The target is a HAD family hydrolase from Kurthia.

Target sequence: MRFVFNLEETISFNGKIVSPYLTEMLTFLAEQGHETIFVSSKSIRDMMALLNKRFHHNKLIGGNGAVICYRGNVEQIVAFSTALFTQLKEIILKYDATYLIESDWDYAYTGGAYHRIINFVDPFKLAENLPIDAIPNAWKITILSASNRQGMIKELHTLKINMKLIDDGEMIEMTPPGLNKWNSLRTLGVQKRNYVVFGRDDDDVSMFDHAQYTVLIGKNPMLQQYADEVVEIDERIEPKIVETCKKLSVKYAVR

Starting nanobody (VHH), numbered sequentially: QVQLQESGGGSVQAGGSLTLSCAASGYTDNILVMGWFRQAPGKENEGVAAILTSWDRTTYADSVKGRFTISRDNAKDTVYLRMNSLKPEDTAIYYCASILLDLDNDYPKMYWGQGTQVTVSS

A model of the two together, with the target as the first chain:
């Protein structure tokens, strides 16, 4: 059976690396002949920081479905269309904005040399800072500053993009429209009704809707209607996740 | 804790070759990147080469591209820096470094070796 885990506040708590206890449970699932797949809103580099390196060659989905990886390679990127990216570049220029734009592995960055967004991800310069016009497949744009931020936000709302204010409204995060975590699982060869999913966020709905079995971690009104099982977050969260995984490992045993 | 042990430094004439090695020990499972920095007399510390320990990714400073090669042996938690066509300006103390990304900390956790001297005479 395929076990699909969202990372944030599902098996990685408080921004911490997945614990040794849960890491051994994930290893046990693999030993029983199951496959473990990881999904996150974070970049692939940030996901790799949350997972023991034994899982870095697994199927990984970053950017809420935008970045699809397997066997240590980026297999596919769901990027802004050429037309939409051209419009976004025009708006960036109009408002004299500074930014981080992420591509396959490289980026375009005009922020400060030690801004926290870049220094935690690429301290050894494993990726290259490219000019904005050299970015082939932009999948995320983060606006760090702008001359008229409210005017920029208003204009961005006229575009078909996913937009989120982050860092207490100081930054604007944008991703391509129509991102779908289920479609990213399909790209990796996952079949309808042939995986178990552990999730928490509204963005997990597409995976819950197509799963064989669904486990909701904590409370989410949108996911509640799709959940086969709910595990509440408390001091026993990790033992409860292990109990659920062991039960499902037996239920969906490979024969 | 990660501990780094460097070896392979020394003196060589211009055009010569050296290979540095760095063995990591301790809790190495969380090492994302290993690499080399160098500090020449009177200059700032600069990155030379780095390798991702889990994926097939390397990077090099422009000044060493085509002359230096970084490689890894994950079974030994060891990285190597093969330095060919050495020049007097490559003279520096070479430091092995590793980085663990820990999202509980606003800064990357970097571990450094003691450094090894490379001297290239003309």
């Amino acid at each position: 059976m395929r076990f699909v885990f969202n990372l944030e506040e599902t098996i990685s708590f408080n921004g911490k690396i997945v614990s040794p206890y849960l890491t051994e449970m994930l290893t046990f699932l693999a030993e029983q002949g199951h496959e473990t797949i990881f999904v996150s809103s974070k970049s692939i580099r940030d996901m790799m920081a949350l997972l023991n390196k034994r899982f870095h060659h697994n199927k990984l989905i970053g950017g809420n479905g935008a970045v699809i990886c397997y066997r240590g390679n980026v297999e596919q990127i769901v990027a802004f269309s050429t037309a939409l990216f051209t419009q976004l570049k025009e708006i960036i220029l109009k408002y004299d904005a500074t930014y981080l734009i992420e591509s396959d592995w490289d980026y375009a960055y005009t922020g400060g040399a030690y801004h926290r967004i870049i220094n935690f991800v690429d301290p050894f310069k494993l990726a290259e800072n490219l000019p904005i016009d050299a970015i082939p497949n932009a999948w995320k744009i983060t606006i760090l500053s702008a001359s008229n931020r409210q005017g920029m936000i208003k204009e961005l709302h006229t575009l078909k993009i996913n937009m989120k204010l982050i860092d207490d409204g100081e930054m604007i995060e944008m991703t391509p429209p129509g991102l779908n975590k289920w479609n990213s699982l399909r790209t990796l060869g996952v079949q309808k009704r042939n995986y178990v999913v552990f999730g928490r966020d509204d963005d997990d709905v597409s995976m819950f809707d197509h799963a064989q079995y669904t486990v909701l971690i904590g409370k989410n009104p949108m996911l509640q209607q799709y959940a086969d099982e709910v595990v509440e977050i408390d001091e026993r969260i990790e033992p409860k996740i292990v109990e659920t995984c062991k039960k499902l490992s037996v239920k969906y045993a490979v024969r | 804790q990660v501990q780094l042990q460097e070896s392979g430094g020394g003196s060589v004439q211009a055009g010569g070759s050296l290979t540095l090695s760095c063995a990591a020990s301790g809790y190495t499972d969380n090492i994302l990147v290993m690499g080399w920095f160098r500090q020449a007399p009177g200059k700032e510390n600069e990155g030379v080469a780095a390798i991702l320990t889990s994926w097939d990714r390397t990077t090099y400073a422009d000044s060493v591209k085509g002359r230096f090669t970084i490689s890894r042996d994950n079974a030994k938690d060891t990285v190597y820096l093969r330095m060919n066509s050495l020049k007097p300006e490559d003279t520096a103390i070479y430091y092995c470094a590793s980085i663990l990304l820990d999202l509980d900390n606003d800064y990357p956790k970097m571990y450094w070796g003691q450094g090894t001297q490379v001297t290239v005479s003309s």

All structures and binding changes are computed rather than measured, reflecting how a structure prediction model rates each variant's interface.

Trial 1 makes the CDR1 substitution I31Y, at a residue that only grazes target K53. Predicted affinity is essentially unchanged, and the starting design remains the current lead. The tyrosine finds no stable partner, which may explain the small effect, although binder V33 and L52 lose contact with target L126.

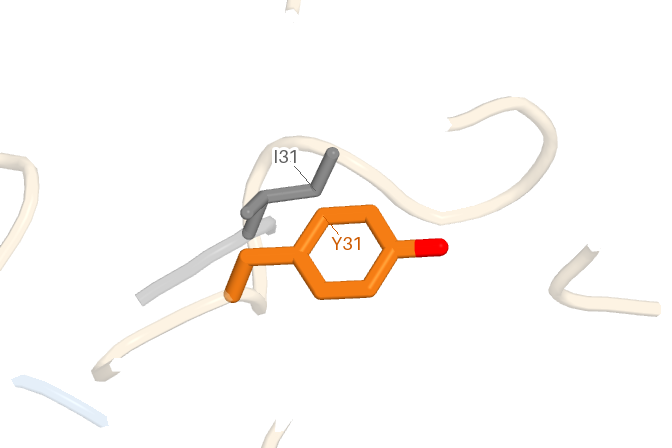
Binder I31Y, with the old side chain gray and the new one orange; target residues, blue in other close-ups, are too distant to appear. In every panel, a dashed line is a polar contact in that particular model; a bond that most other predictions lack is treated as absent in the text.

Trial 2 introduces L103Y in CDR3, where the leucine has no consistent target contact. Predicted affinity increases, and this variant becomes the current lead. Y103 lies against target K16, I17, S19 and P20 and forms a backbone hydrogen bond with K16. The longer, aromatic side chain probably reaches this patch more readily.

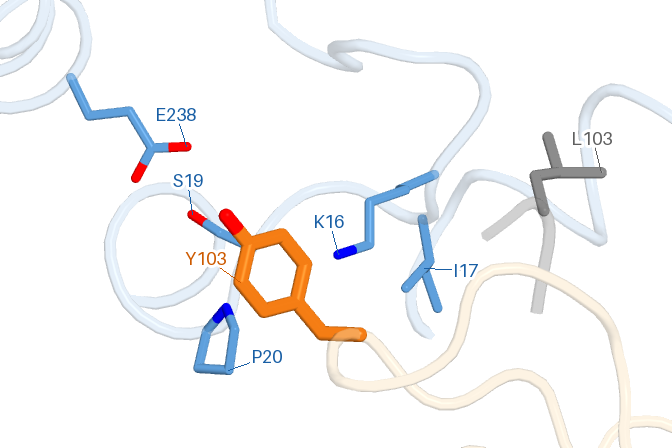
L103Y near target K16, I17, S19 and P20, with the old binder superimposed on the new pose.

Trial 3 combines D29N and V33L in CDR1 with T59Q in CDR2. D29 hydrogen-bonds to target N52 and forms a salt bridge with target R54, while V33 and T59 touch target L126. The variant underperforms in silico. N29 merely brushes target K53, L33 moves to target P123 and F124, and Q59 stays on L126. Elsewhere, binder K65 loses its salt bridge to target E128, while binder R57 gains one to target D104. Losing the D29 interactions may contribute, but no substitution is isolated.

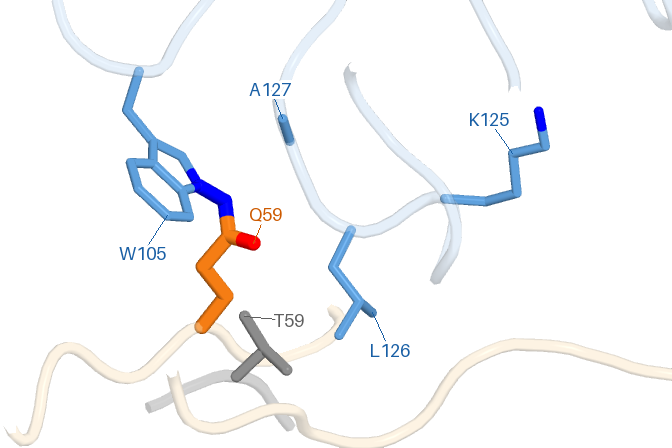
T59Q beside target W105, K125, L126 and A127.

Trial 4 tests I99F in CDR3, where isoleucine rests on target F124. Predicted affinity is comparable, so the current lead stands. Phenylalanine keeps that contact and adds target P123, suggesting room for a larger hydrophobic group but little benefit from it.

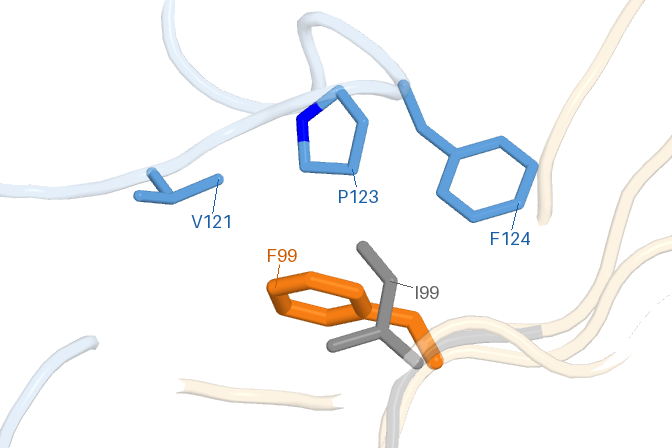
I99F with target V121, P123 and F124.

Trial 5 makes W55N in CDR2. The tryptophan nestles among target I44, M48, H56, C69, G72 and W105 and hydrogen-bonds to the H56 backbone. Predicted affinity decreases sharply. Asparagine retains only G72, and binder T59 leaves target L126. A small amide likely cannot replace an indole that both covers a largely hydrophobic site and supplies a hydrogen bond.

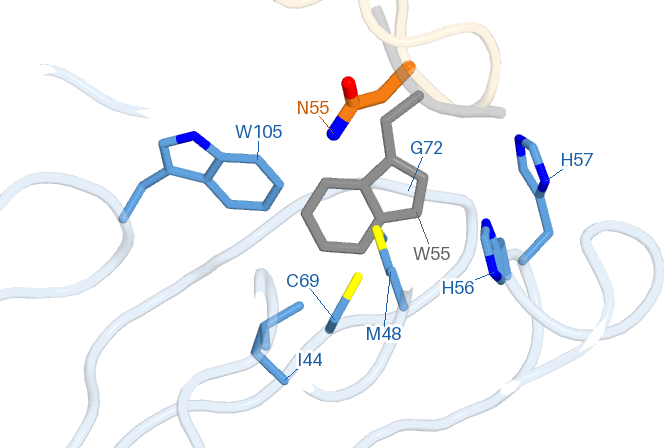
W55N among target I44, M48, H56, C69, G72 and W105.

Trial 6 joins S54N in CDR2 with D102F and D106E in CDR3. S54 touches and hydrogen-bonds to target H56 and has a backbone hydrogen bond with target H57; D102 and D106 skim target I17 and K16, respectively. The result is a much poorer predicted binder. N54 keeps the H57 bond but trades H56 for target K53, while F102 remains peripheral and E106 has no stable partner. Loss of the serine's fit against H56 is a plausible, though unproven, cause.

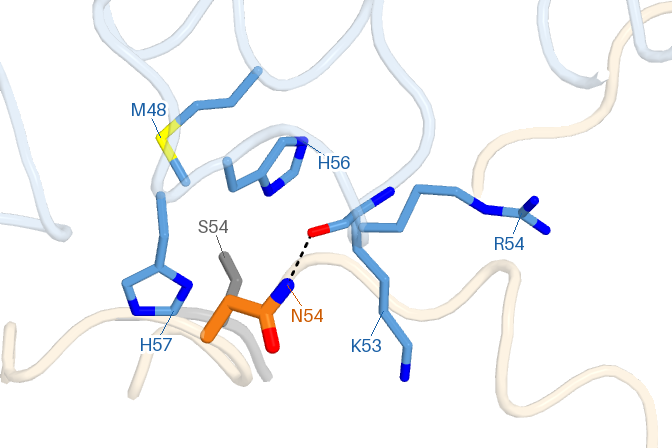
S54N near target K53, H56 and H57.

Trial 7 applies V33L, L52I and S54I. V33 touches target L126, CDR2 residue L52 sits against target M48, W105 and L126, and S54 bonds to target H56 and H57. Predicted affinity is far lower. The binder cannot be placed reliably, so contacts offer no explanation, although two β-branched side chains might crowd CDR2.

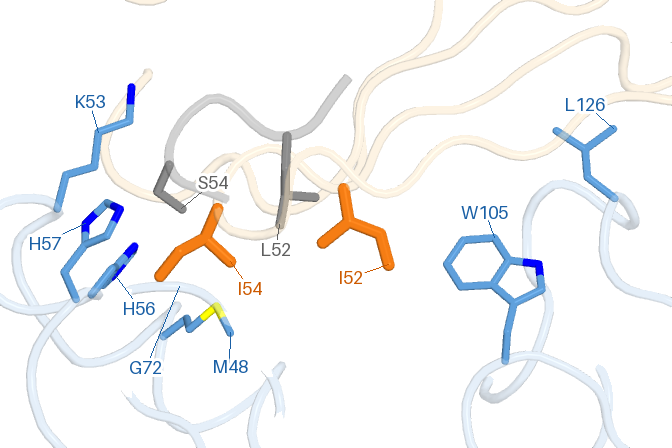
S54I and L52I with target M48, H56, H57, W105 and L126.

Trial 8 brings together N30D and L32F in CDR1 and R57L in CDR2. N30 hydrogen-bonds to target N52, L32 lightly touches target M48 and H56, and R57 leans on target W105. This variant outperforms the current lead in silico and replaces it. D30 gives up the hydrogen bond, L57 stays on W105, and F32 spans target M48, A49, H56, F124 and L126. Fuller hydrophobic packing may help, but the individual contributions cannot be separated.

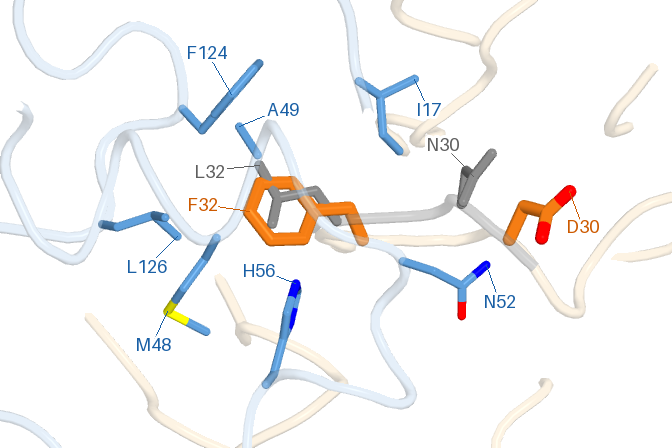
L32F and N30D with target M48, A49, N52, H56, F124 and L126.

Trial 9 pairs the reversions F32L and Y103L with L101F in CDR3. F32 and Y103 hold the contacts they gained earlier, and L101 touches target I17 and A49. Predicted affinity decreases. F101 extends to target L50, L51 and N52, but L32 makes only glancing contacts and L103 keeps just target I17 and P20. The added packing at 101 apparently fails to offset these losses, or is itself unfavorable.

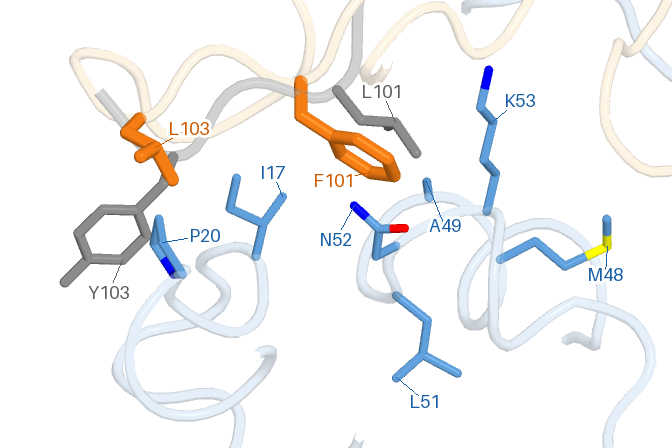
L101F and Y103L near target I17, P20, A49, L51 and N52.

Trial 10 tests D29N, S54R and Y103F. D29 now has a backbone hydrogen bond with target K53, S54 engages target H56 and H57, and Y103 covers the target's K16–P20 stretch. The variant underperforms by a wide margin in silico. No dependable binding geometry emerges, leaving the cause open, though it again involves a larger residue at binder position 54.

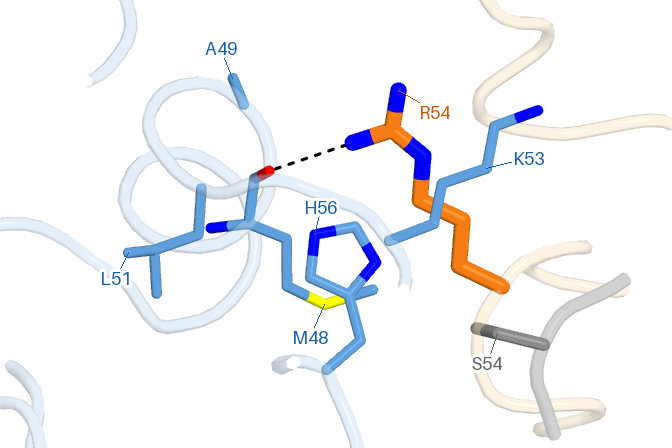
S54R with target M48, A49, L51, K53 and H56.

Trial 11 makes P108L in CDR3, where proline lies on target F124. Predicted affinity is lower. Leucine only grazes target I17, A49 and F124. Binder Y103 exchanges its hold on target K16 for a hydrogen bond to target N52, and binder D106 settles against K16. In this background, the loop seems to rearrange without seating the leucine.

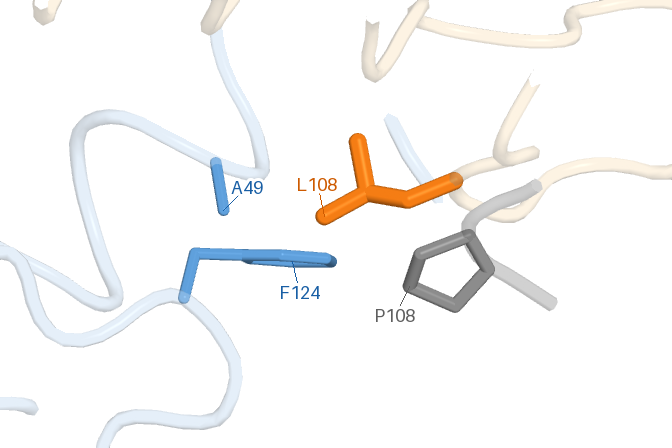
P108L beside target A49 and F124.

Trial 12 combines F32G, T59N and Y103K. F32 bridges the target's M48 and F124 patches, T59 touches target L126 and bonds to the K125 backbone, and Y103 lies along target K16–P20. Predicted affinity barely changes, and the current lead is kept. The binder shifts, with G32 and K103 largely disengaged. N59 adds a bond to the target A127 backbone, and binder D29 and D30 form salt bridges with target R54 and K53, respectively. These polar gains may balance the lost aromatic packing.

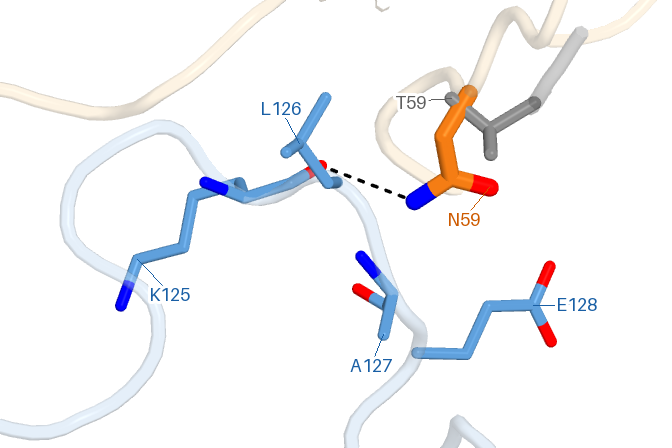
T59N alongside target K125, L126, A127 and E128.

Trial 13 introduces L52S, replacing a leucine that contacts target M48 and L126. This is a far poorer predicted binder. Serine makes no lasting contact, and binder W55 swaps target V74 for I44. A short polar side chain probably leaves the hydrophobic surface formed by M48 and L126 uncovered.

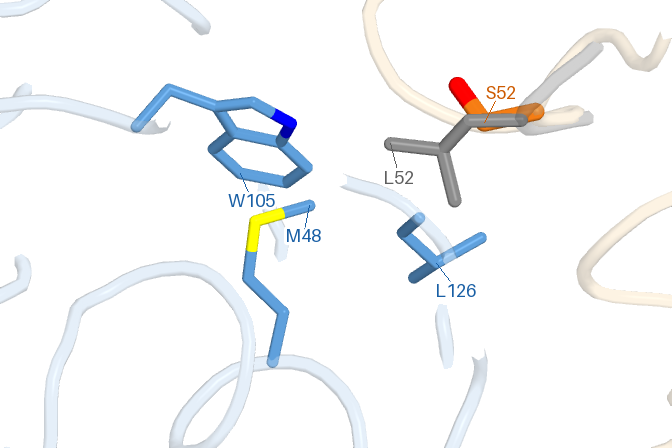
L52S with target M48, W105 and L126.

Trial 14 applies F32Y, V33Y and D106E. F32 contacts target M48, A49, H56, F124 and L126, V33 touches L126, and D106 brushes target K16. Predicted affinity decreases. Y32 hydrogen-bonds to the target R45 backbone but, of its former partners, retains only M48 and H56. Y33 stays on L126, E106 disengages, and binder T59 loses its bond to target K125. Accommodating the hydroxyl may displace the ring at 32, though the other substitutions could also matter.

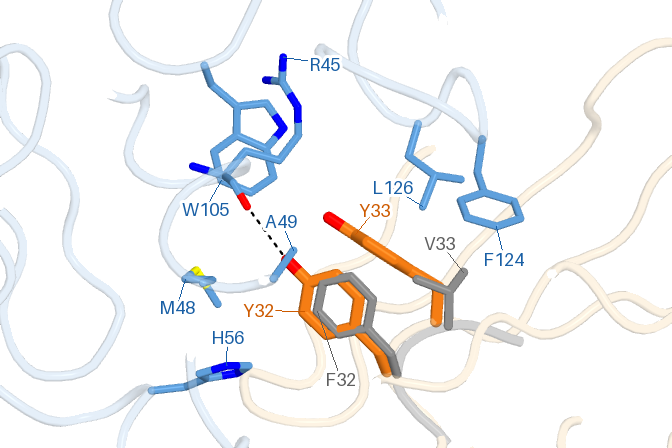
F32Y and V33Y among target R45, M48, H56, F124 and L126.

Trial 15 combines F32N, P108L and K109G. F32 and P108 both touch target F124, with F32 also reaching the target's M48 patch; K109 in CDR3 has no regular partner. Predicted affinity is higher, making this the current lead. N32 keeps only F124, G109 remains free, and L108 now seats against target A49, P123 and F124. Binder L52 moves from target M48 to F124, Y103 bonds to target N52, and D106 meets target K16. Since P108L alone is unfavorable, the smaller residue at 32 or the flexible glycine may be what lets leucine fit.

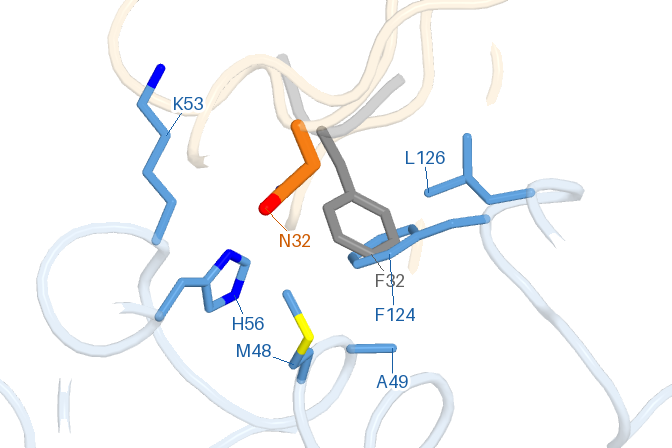
F32N with target M48, A49, H56, F124 and L126.

Trial 16 tests I31V in CDR1 with L101P and Y107T in CDR3. I31 has a backbone hydrogen bond with target K53, L101 touches target I17, and Y107 lies against target K16. Predicted affinity decreases steeply. V31 and P101 preserve their contacts, but T107 scarcely reaches K16, and the binder shifts, taking its N32 and L52 off target F124. Proline's backbone constraint or the missing aromatic ring may reshape CDR3.

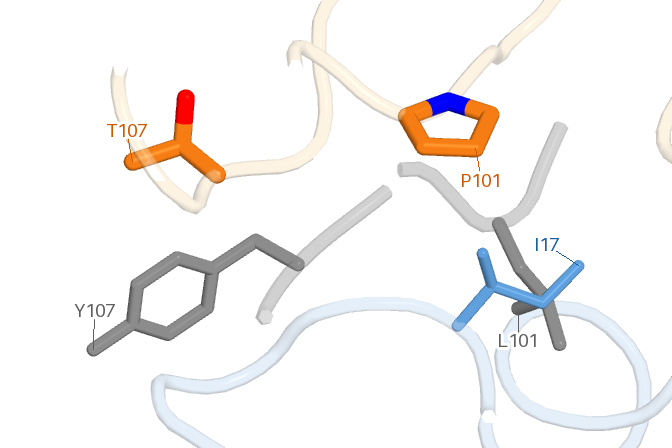
L101P and Y107T near target I17, with the old binder superimposed on the new pose.

The best design is that of trial 15, a far better predicted binder than the start, with a confidently modelled interface. Relative to the start, it carries N30D, L32N, R57L, L103Y, P108L and K109G.

Final sequence: QVQLQESGGGSVQAGGSLTLSCAASGYTDDINVMGWFRQAPGKENEGVAAILTSWDLTTYADSVKGRFTISRDNAKDTVYLRMNSLKPEDTAIYYCASILLDYDNDYLGMYWGQGTQVTVSS

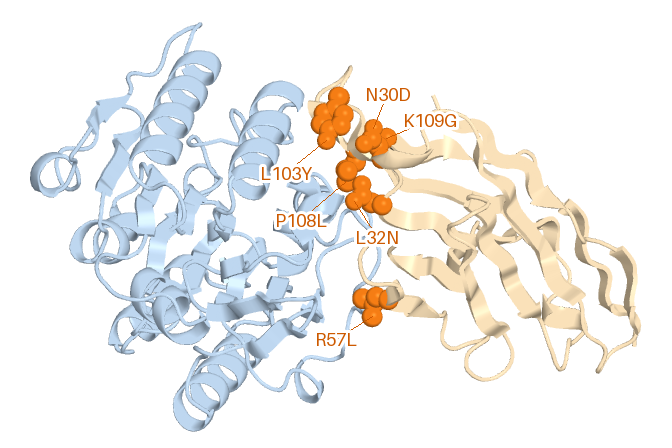
The final complex, with the target pale blue, the binder pale orange and side chains that differ from the start as orange spheres.

The predictions favor a binder anchored through CDR2. The clearest preferences are tryptophan at 55, against target M48, C69, G72 and W105, and hydrophobic leucine at 52, beside target L126. Serine appears to suit position 54, bonding to target H56, although its replacements are tested only in combination. In CDR3, tyrosine at 103 is preferred over leucine against target I17 and P20, and position 99 accepts isoleucine or phenylalanine on target F124. Binder positions 32 and 108 seem to share the surface around target A49 and F124, with L108 favored only alongside N32 and G109. The predictions argue against small polar residues at 52 or 55 and, less directly, against larger residues at 54 or the combination of proline at 101 with threonine at 107.